# Nanobody mutations against a DinB-like protein

The target is a DinB-like domain-containing protein from the Bacteroidota/Chlorobiota group.

Target sequence: MTARPRPEEYAPFYAGYIDAVPDVDLFETLETQPVELDQLLAEADPDYAYEPGKWAVLQVIQHMADTERVFAFRALWWARGETSPLAGFDQDDWMPHAPEQSLGEAFTEFLAIRASTLALFQPLAPEAWGRGGEASGHHMTVRAAAWVLAGHVEHHTRILRERYGLG

Starting nanobody, numbered sequentially like the target: QVQLQESGGGLVQAGGSLRLSCAASGTTGSILVRGWYRQAPGKEREFVAAILRSGRTLYADSVKGRFTISRDNAKNTVYLQMNSLKPEDTAVYYCAVIEELTLDNEKSIYWGQGTQVTVSS

Folding the sequences together gives this model.
């Protein structure tokens, strides 16, 4: 069972995402999240936003996919022993460049990314999880990156239910 | 948006105690983290403590064992109990909330106006 990262493994800024991950095995969460998200999106309006200036459902899914690619890459980088600092990203700078997609296409992309994430994480040696480096000026371990990407999906799933009225 | 009102700062002798409060009002949303940062003159703002949606708490090493963060969800208020205060705790203390989509940046951190804490030797 993968243990929850200790506070020194990440900047306090990420604590809310890590907190969102249930107290079950991380891999159980990673395997369950796509199923829950699929159910949540079954009758969603891709263009709905709960307030002016907020992202539409489609944009939230695209953001989740993009974010997972970033944190999975950071995890790969550090798991392979790389220590060079990595750049941060700004989701608001990225969103205008998002491709024109249906919600089904965006979700299919998310599924492919999650499959890749699981393939990256499942064979990792125990010592690899504790490796880390700098991204966006903050230290983070492979373990923390994995928990952030899982917690990011938990966070957005909650927002989709509570603010977008899905489920 | 979210409006934050801090209170409870002041002057206290070393070894003393203070309790800070931060009440949130306005558009309530997806508050992810409630916390406290502080800034001493000539230094960068630094993390002090946070309480998460689960109730789990985080503390900077410099305050562990001395400071306690807590909340009252009915009042939409977070508290920082500061015990065994030292001169190096002197700073402006800022209430902070993280509400929305935040990643790699601090765009969705909302700050209070700050309250001065001064610890005399």
């Amino acid at each position: 069972m993968t243990a929850r990262p200790r506070p020194e493994e990440y900047a306090p800024f990420y604590a809310g995402y890590i907190d969102a991950v249930p107290d079950v095995d991380l891999f159980e969460t990673l395997e369950t999240q796509p199923v829950e998200l699929d159910q949540l999106l079954a009758e969603a309006d891709p263009d709905y936003a709960y307030e002016p200036g907020k992202w539409a459902v489609l944009q939230v899914i695209q953001h989740m996919a993009d974010t997972e690619r970033v944190f999975a890459f950071r995890a790969l980088w550090w798991a392979r022993g790389e220590t060079s600092p990595l750049a941060g990203f700004d989701q608001d700078d990225w969103m205008p460049h998002a491709p024109e997609q249906s919600l089904g296409e965006a979700f299919t992309e998310f599924l492919a990314i999650r499959a890749s994430t699981l393939a990256l994480f499942q064979p990792l040696a125990p010592e690899a999880w504790g490796r880390g480096g700098e991204a966006s000026g903050h230290h983070m371990t492979v373990r923390a990156a994995a928990w952030v990407l899982a917690g990011h999906v938990e966070h957005h799933t909650r927002i989709l239910r509570e603010r977008y009225g899905l489920g | 948006q979210v409006q934050l009102q801090e209170s409870g700062g002041g002057l206290v002798q070393a070894g003393g105690s203070l309790r800070l409060s931060c009440a949130a009002s306005g558009t309530t949303g997806s508050i992810l983290v409630r916390g406290w940062y502080r800034q001493a003159p000539g230094k960068e703002r630094e993390f002090v403590a946070a309480i998460l949606r689960s109730g789990r708490t985080l503390y900077a090493d410099s305050v562990k064992g001395r400071f306690t963060i807590s909340r009252d969800n009915a009042k939409n208020t977070v508290y920082l109990q500061m015990n065994s205060l030292k001169p190096e705790d002197t700073a402006v203390y800022y209430c902070a909330v993280i509400e929305e989509l935040t990643l790699d940046n601090e765009k969705s951190i909302y700050w209070g106006q700050g309250t001065q804490v001064t610890v005399s030797s």

All structures and binding outcomes here are computed predictions, not laboratory measurements.

## L58T

Would L58T loosen the binder's grip? Yes, the predicted grip is far weaker. In CDR2, L58 rests against target P7, whereas the threonine variant has no reliable pose. A shorter, more polar side chain probably covers the proline ring poorly.

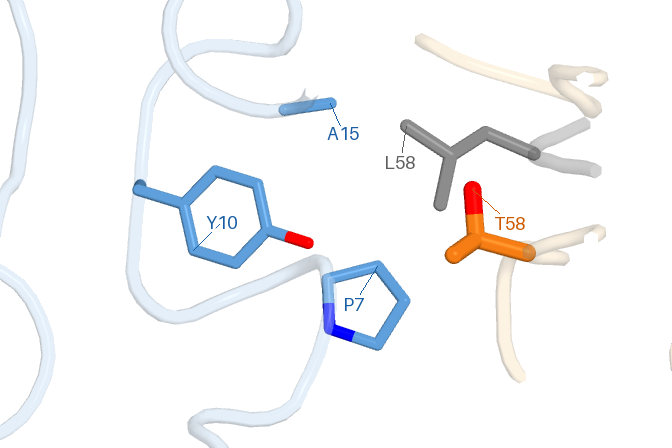
L58T near target P7, Y10 and A15, with the old side chain gray, the new one orange and target residues blue. Dashes in these pictures mark polar contacts in a single prediction; the discussion ignores those that don't recur across predictions.

## L52P/T102I

Does L52P/T102I favour binding or disfavour it? The prediction disfavours it. In CDR2, L52 lies against target A15 and D19, but proline reaches only D19. In CDR3, I102 leans on target Q91, which threonine only grazed. Binder L32 also loses target Y17, and neither mutation can be blamed separately.

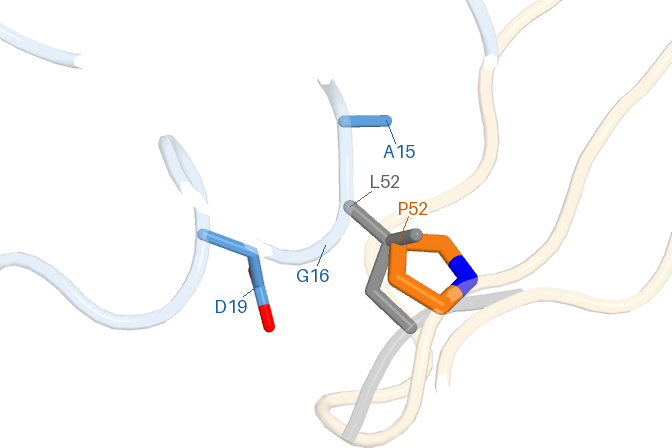
L52P beside target A15, G16 and D19.

## L32V/L103N

Does L32V/L103N improve on the best design so far? No, computed binding falls sharply, leaving no dependable pose. L32 in CDR1 originally touches target G16 and Y17, while L103 in CDR3 nestles among target Y17, T67, F71, F89 and H152. Asparagine may suit that largely aromatic pocket poorly, though the shorter V32 could also contribute.

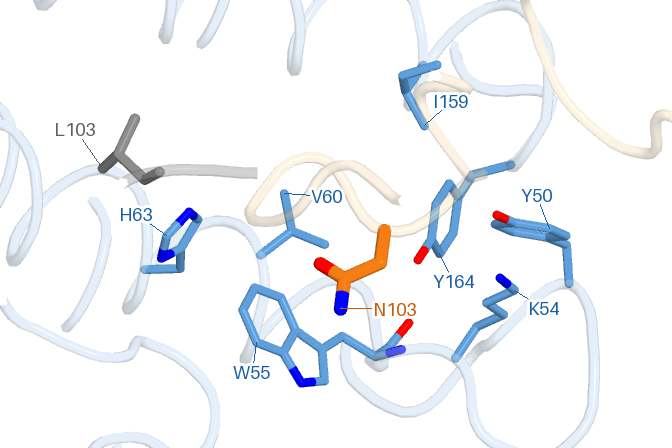
L103N laid onto the earlier pose, with target Y50, K54, W55, V60, H63, I159 and Y164.

## I109W

Would the binder lose grip with I109W? Yes, it is predicted to lose a great deal. I109 in CDR3 sits against target F13, and with tryptophan no convincing pose emerges. The large ring may not fit where binder I98 also meets F13.

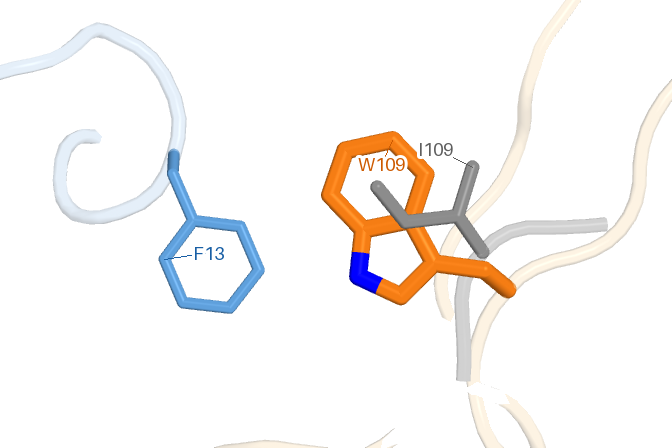
I109W laid onto the earlier pose, beside target F13.

## R56E/K107N

Does R56E/K107N help or hinder binding? In the model it hinders. R56 in CDR2 forms salt bridges with target D19 and D23, and K107 in CDR3 with target D90 and D92. E56 merely brushes D19, and N107 finds no stable partner. Removing both positive charges, and adding a negative one, plausibly suits these acidic patches badly.

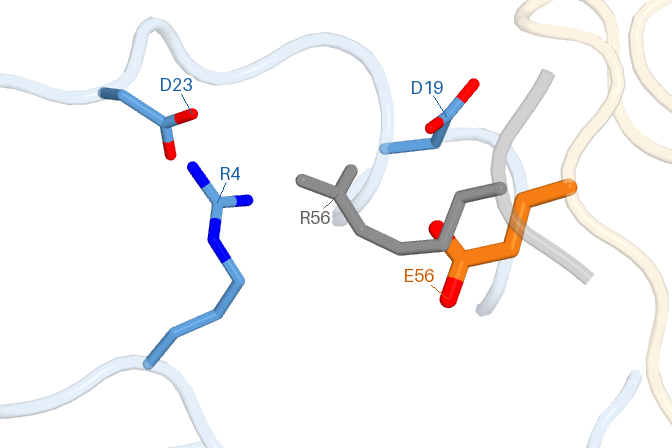
R56E near target R4, D19 and D23.

## G29P/N105D

Is binding better with G29P/N105D? No, predicted binding is about level. Position 29 in CDR1 only grazes target R163 as either residue. N105 in CDR3 skims target F13, F89 and D90, and aspartate puts a like charge near D90 with no evident net cost.

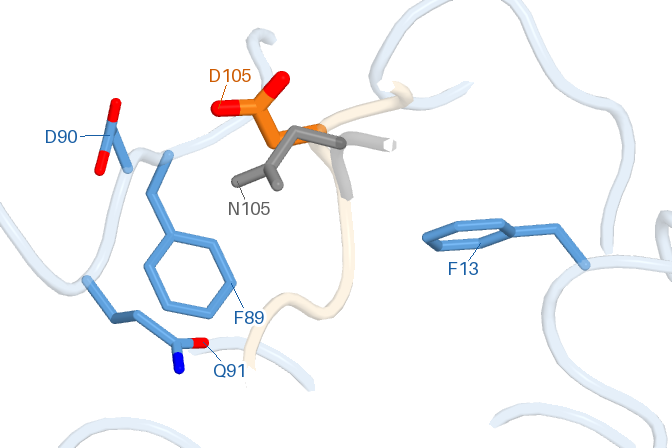
N105D near target F13, F89, D90 and Q91.

## L101D/T102S

Would L101D/T102S weaken the hold on the target? No, the modelled hold tightens, and this becomes the best design so far. In CDR3, position 101 keeps its backbone hydrogen bond to target Q91. T102 lightly touches target F13, Y17 and Q91, and serine only Y17. These contacts do not explain the gain or show which mutation provides it.

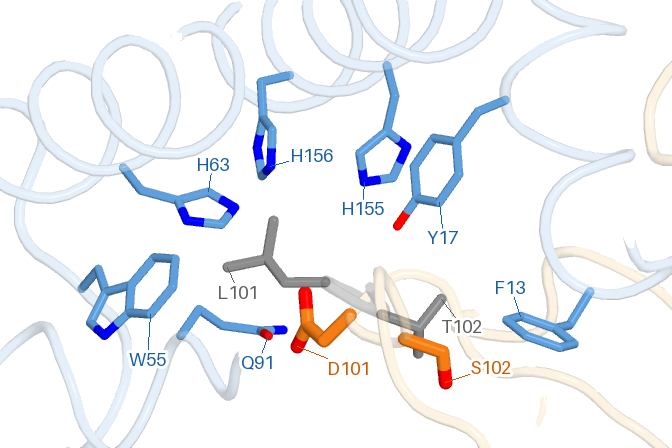
L101D/T102S among target F13, Y17, W55, H63, Q91, H155 and H156.

## D104E

Does D104E favour binding or disfavour it? Neither, the prediction suggests. In CDR3, both acids form a salt bridge with target R74 and hydrogen bonds to target Y14 and the F89 backbone. The site seems to accommodate the longer side chain, but D104 stays.

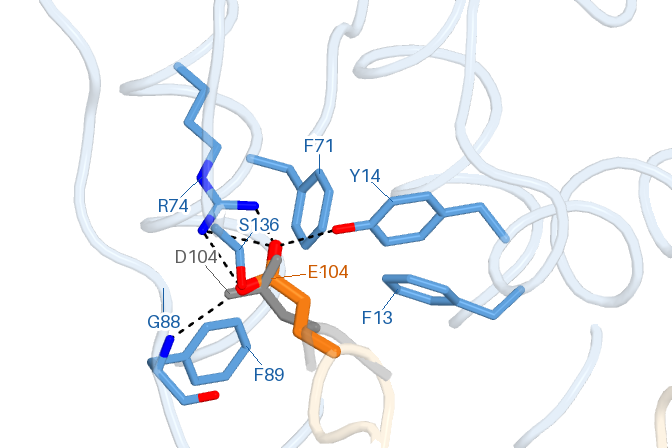
D104E among target F13, Y14, F71, R74, G88, F89 and S136.

## D101Y/L103H

Does D101Y/L103H bind better than the best design so far? No, the two are computed to be on a par. Binder Y101 loses the backbone hydrogen bond to target Q91 and makes only glancing contacts. Binder H103 gives up leucine's contacts with target T67 and F71 but hydrogen-bonds to target Y17, H63 and H152. The pocket's polar groups may let a histidine compensate for lost nonpolar contact.

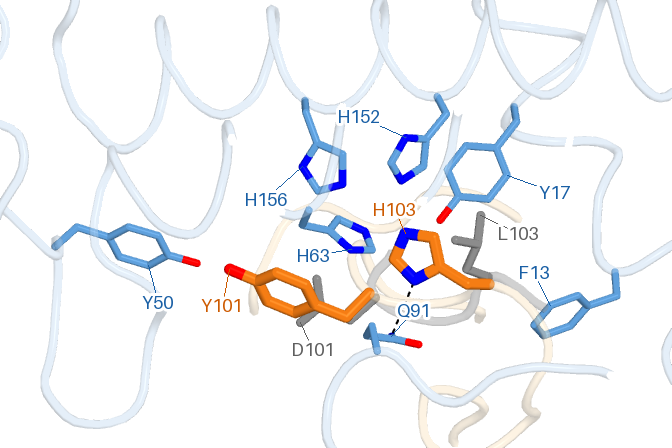
D101Y/L103H among target F13, Y17, Y50, H63, Q91, H152 and H156.

## S54H

Would S54H cost the binder grip? Yes, its predicted grip loosens. S54 in CDR2 hydrogen-bonds to target D19 through both backbone and side chain. Histidine loses the backbone bond, and binder R56 loses its salt bridge to target D23. Despite new hydrogen bonds from CDR3, a small residue seems to seat this loop better.

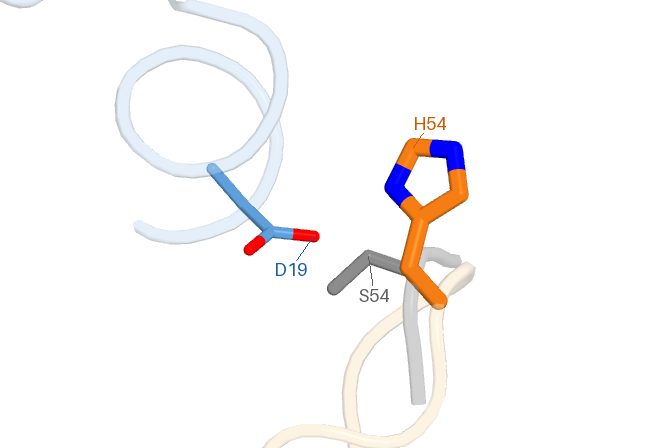
S54H beside target D19.

## R56N

Is R56N good or bad for binding? Neither, by the model's estimate, so R56 stays. Asparagine trades the salt bridges to target D19 and D23 for a hydrogen bond to D19, while binder E106 gains one to target H138. Removing a positive charge near target R4 may also offset the loss.

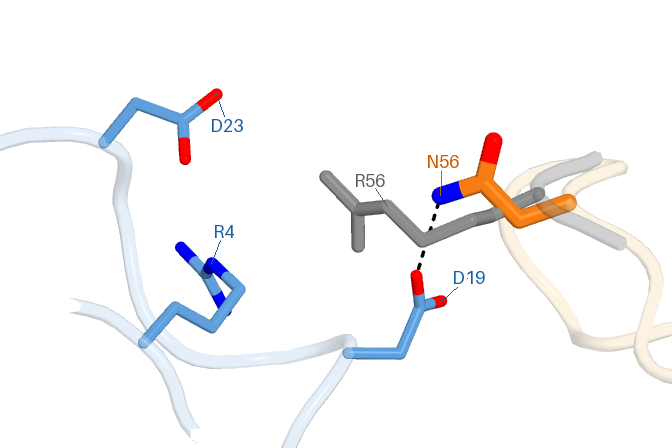
R56N near target R4, D19 and D23.

## R53S/L103I

Does R53S/L103I improve binding? No, predicted binding declines steeply. R53 in CDR2 lies against target R158 and forms a salt bridge with target E162, whereas serine has no lasting contact. Binder S54 also loses its backbone bond to target D19. Binder I103 keeps leucine's pocket neighbours, which points toward CDR2, although isoleucine's different branching could matter too.

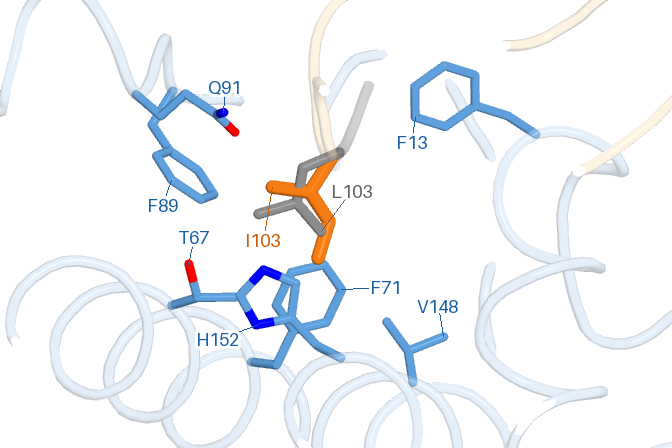
L103I among target F13, T67, F71, F89, Q91, V148 and H152.

## G29E

Would G29E loosen the grip? No, the computed grip tightens, and E29 joins D101 and S102 in the best design so far. Like glycine, glutamate hardly touches target R163, so any charge attraction is only an inference. Elsewhere, binder S102 settles against target F13 and binder R56 against target R4, while binder R53 eases off target R158.

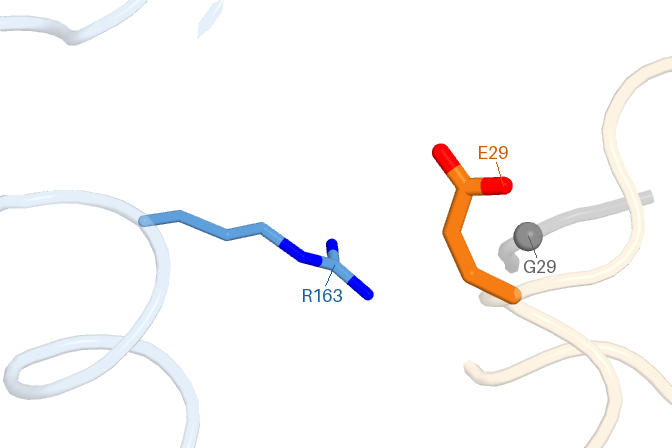
G29E near target R163.

## N105L/K107F

Does N105L/K107F favour binding or disfavour it? The model strongly disfavours it. Binder L105 now touches target Y14, and binder F107 lies against target G88, F89 and D90, replacing lysine's salt bridges to D90 and D92. The pose shifts, and binder S54 loses its hydrogen bonds to target D19. The added nonpolar contact apparently cannot replace these polar links.

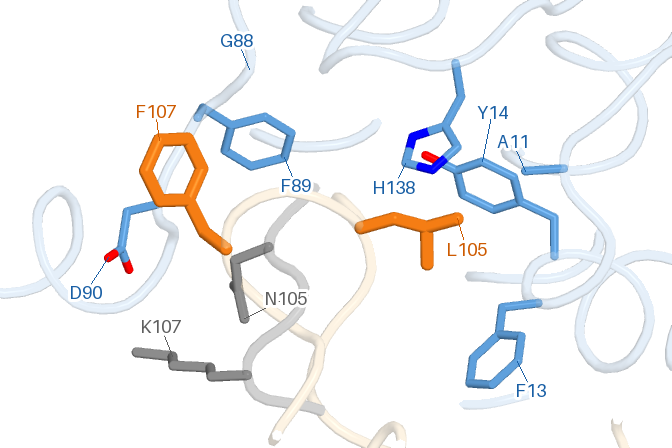
N105L/K107F among target A11, F13, Y14, G88, F89, D90 and H138.

## L58V

Is L58V an improvement on the best design so far? No, modelled binding declines. Valine still touches target P7, but framework F47 of the binder loses target P12, even as binder L32 and R53 gain contacts. Since threonine also fares poorly here, leucine's length probably matters.

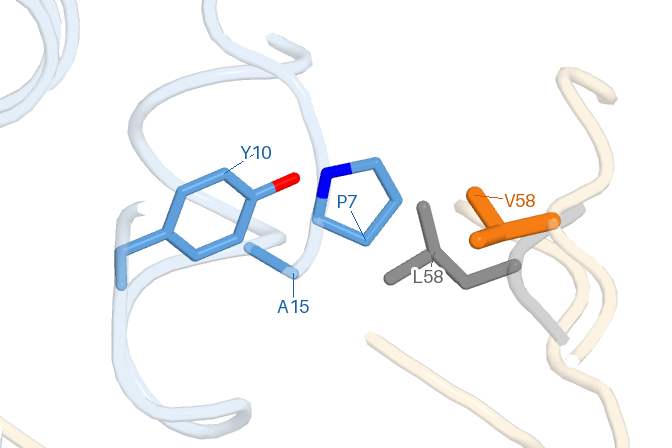
L58V near target P7, Y10 and A15.

## D104N/I109D

Would the binder lose its hold with D104N/I109D? Yes, the predicted loss is large. Binder N104 leaves aspartate's site at target Y14, R74, F89 and S136, and hydrogen-bonds instead to target Y17, H63, Q91, H152 and H156. Binder D109 drops isoleucine's contact with target F13. Losing the salt bridge, the nonpolar contact or both may displace CDR3.

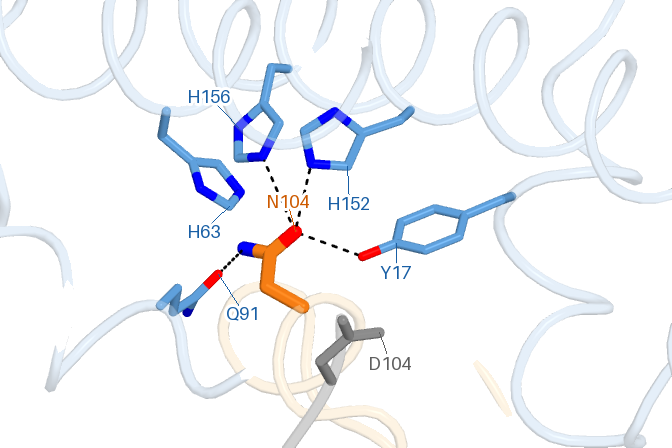
D104N with the old binder laid onto the new pose, near target Y17, H63, Q91, H152 and H156.

## E29L/R56N

Does E29L/R56N help or hinder binding? It is predicted to hinder. Binder L29 grazes target R163 as glutamate does, and binder N56 again swaps salt bridges for a hydrogen bond to target D19. Binder K107 also loses its bridge to target D90. R56N alone makes little difference on the earlier design, so losing E29 is the likelier cause, though the mutations may interact.

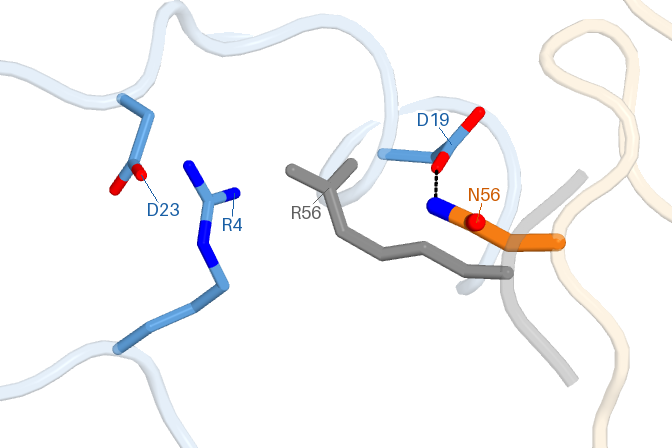
R56N near target R4, D19 and D23.

## The overall best design

The best design carries G29E/L101D/T102S. It is predicted to bind far better than the start, with a confidently modelled interface.

Final sequence: QVQLQESGGGLVQAGGSLRLSCAASGTTESILVRGWYRQAPGKEREFVAAILRSGRTLYADSVKGRFTISRDNAKNTVYLQMNSLKPEDTAVYYCAVIEEDSLDNEKSIYWGQGTQVTVSS

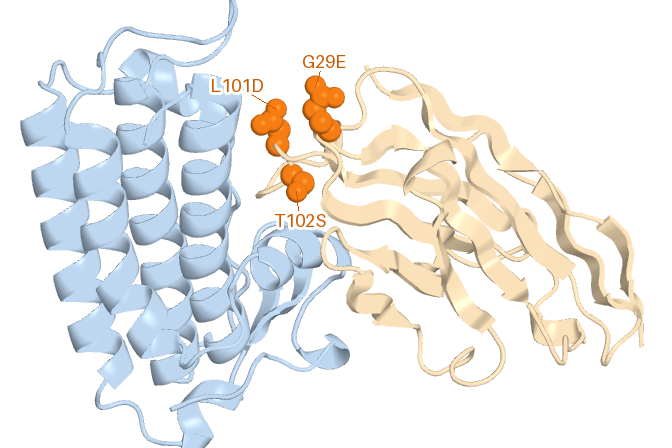
The whole final complex, with the target pale blue, the binder pale orange and side chains that differ from the start as orange spheres.

## What does this target want from a binder?

In CDR3, the predictions favour leucine at 103 in the target's aromatic pocket, with histidine tolerated alongside Y101. They favour an acid at 104 facing target R74, lysine at 107 facing target D90 and D92, and isoleucine at 109 against target F13.

In CDR2, they favour a small serine at 54 for target D19 and leucine at 58 for target P7. Binder L52 and R53 look worth keeping, as does L32 in CDR1, though each is changed only in a pair. Position 56 accepts arginine or, at least alongside G29, asparagine. The predicted gains come from E29 and the D101/S102 pair, which make few direct side-chain contacts.

The predictions argue against shortening binder L58 or adding bulk at 54 or 109. Less certainly, they discourage an acid at 56 or 109 and removing the charge at 104 or 107.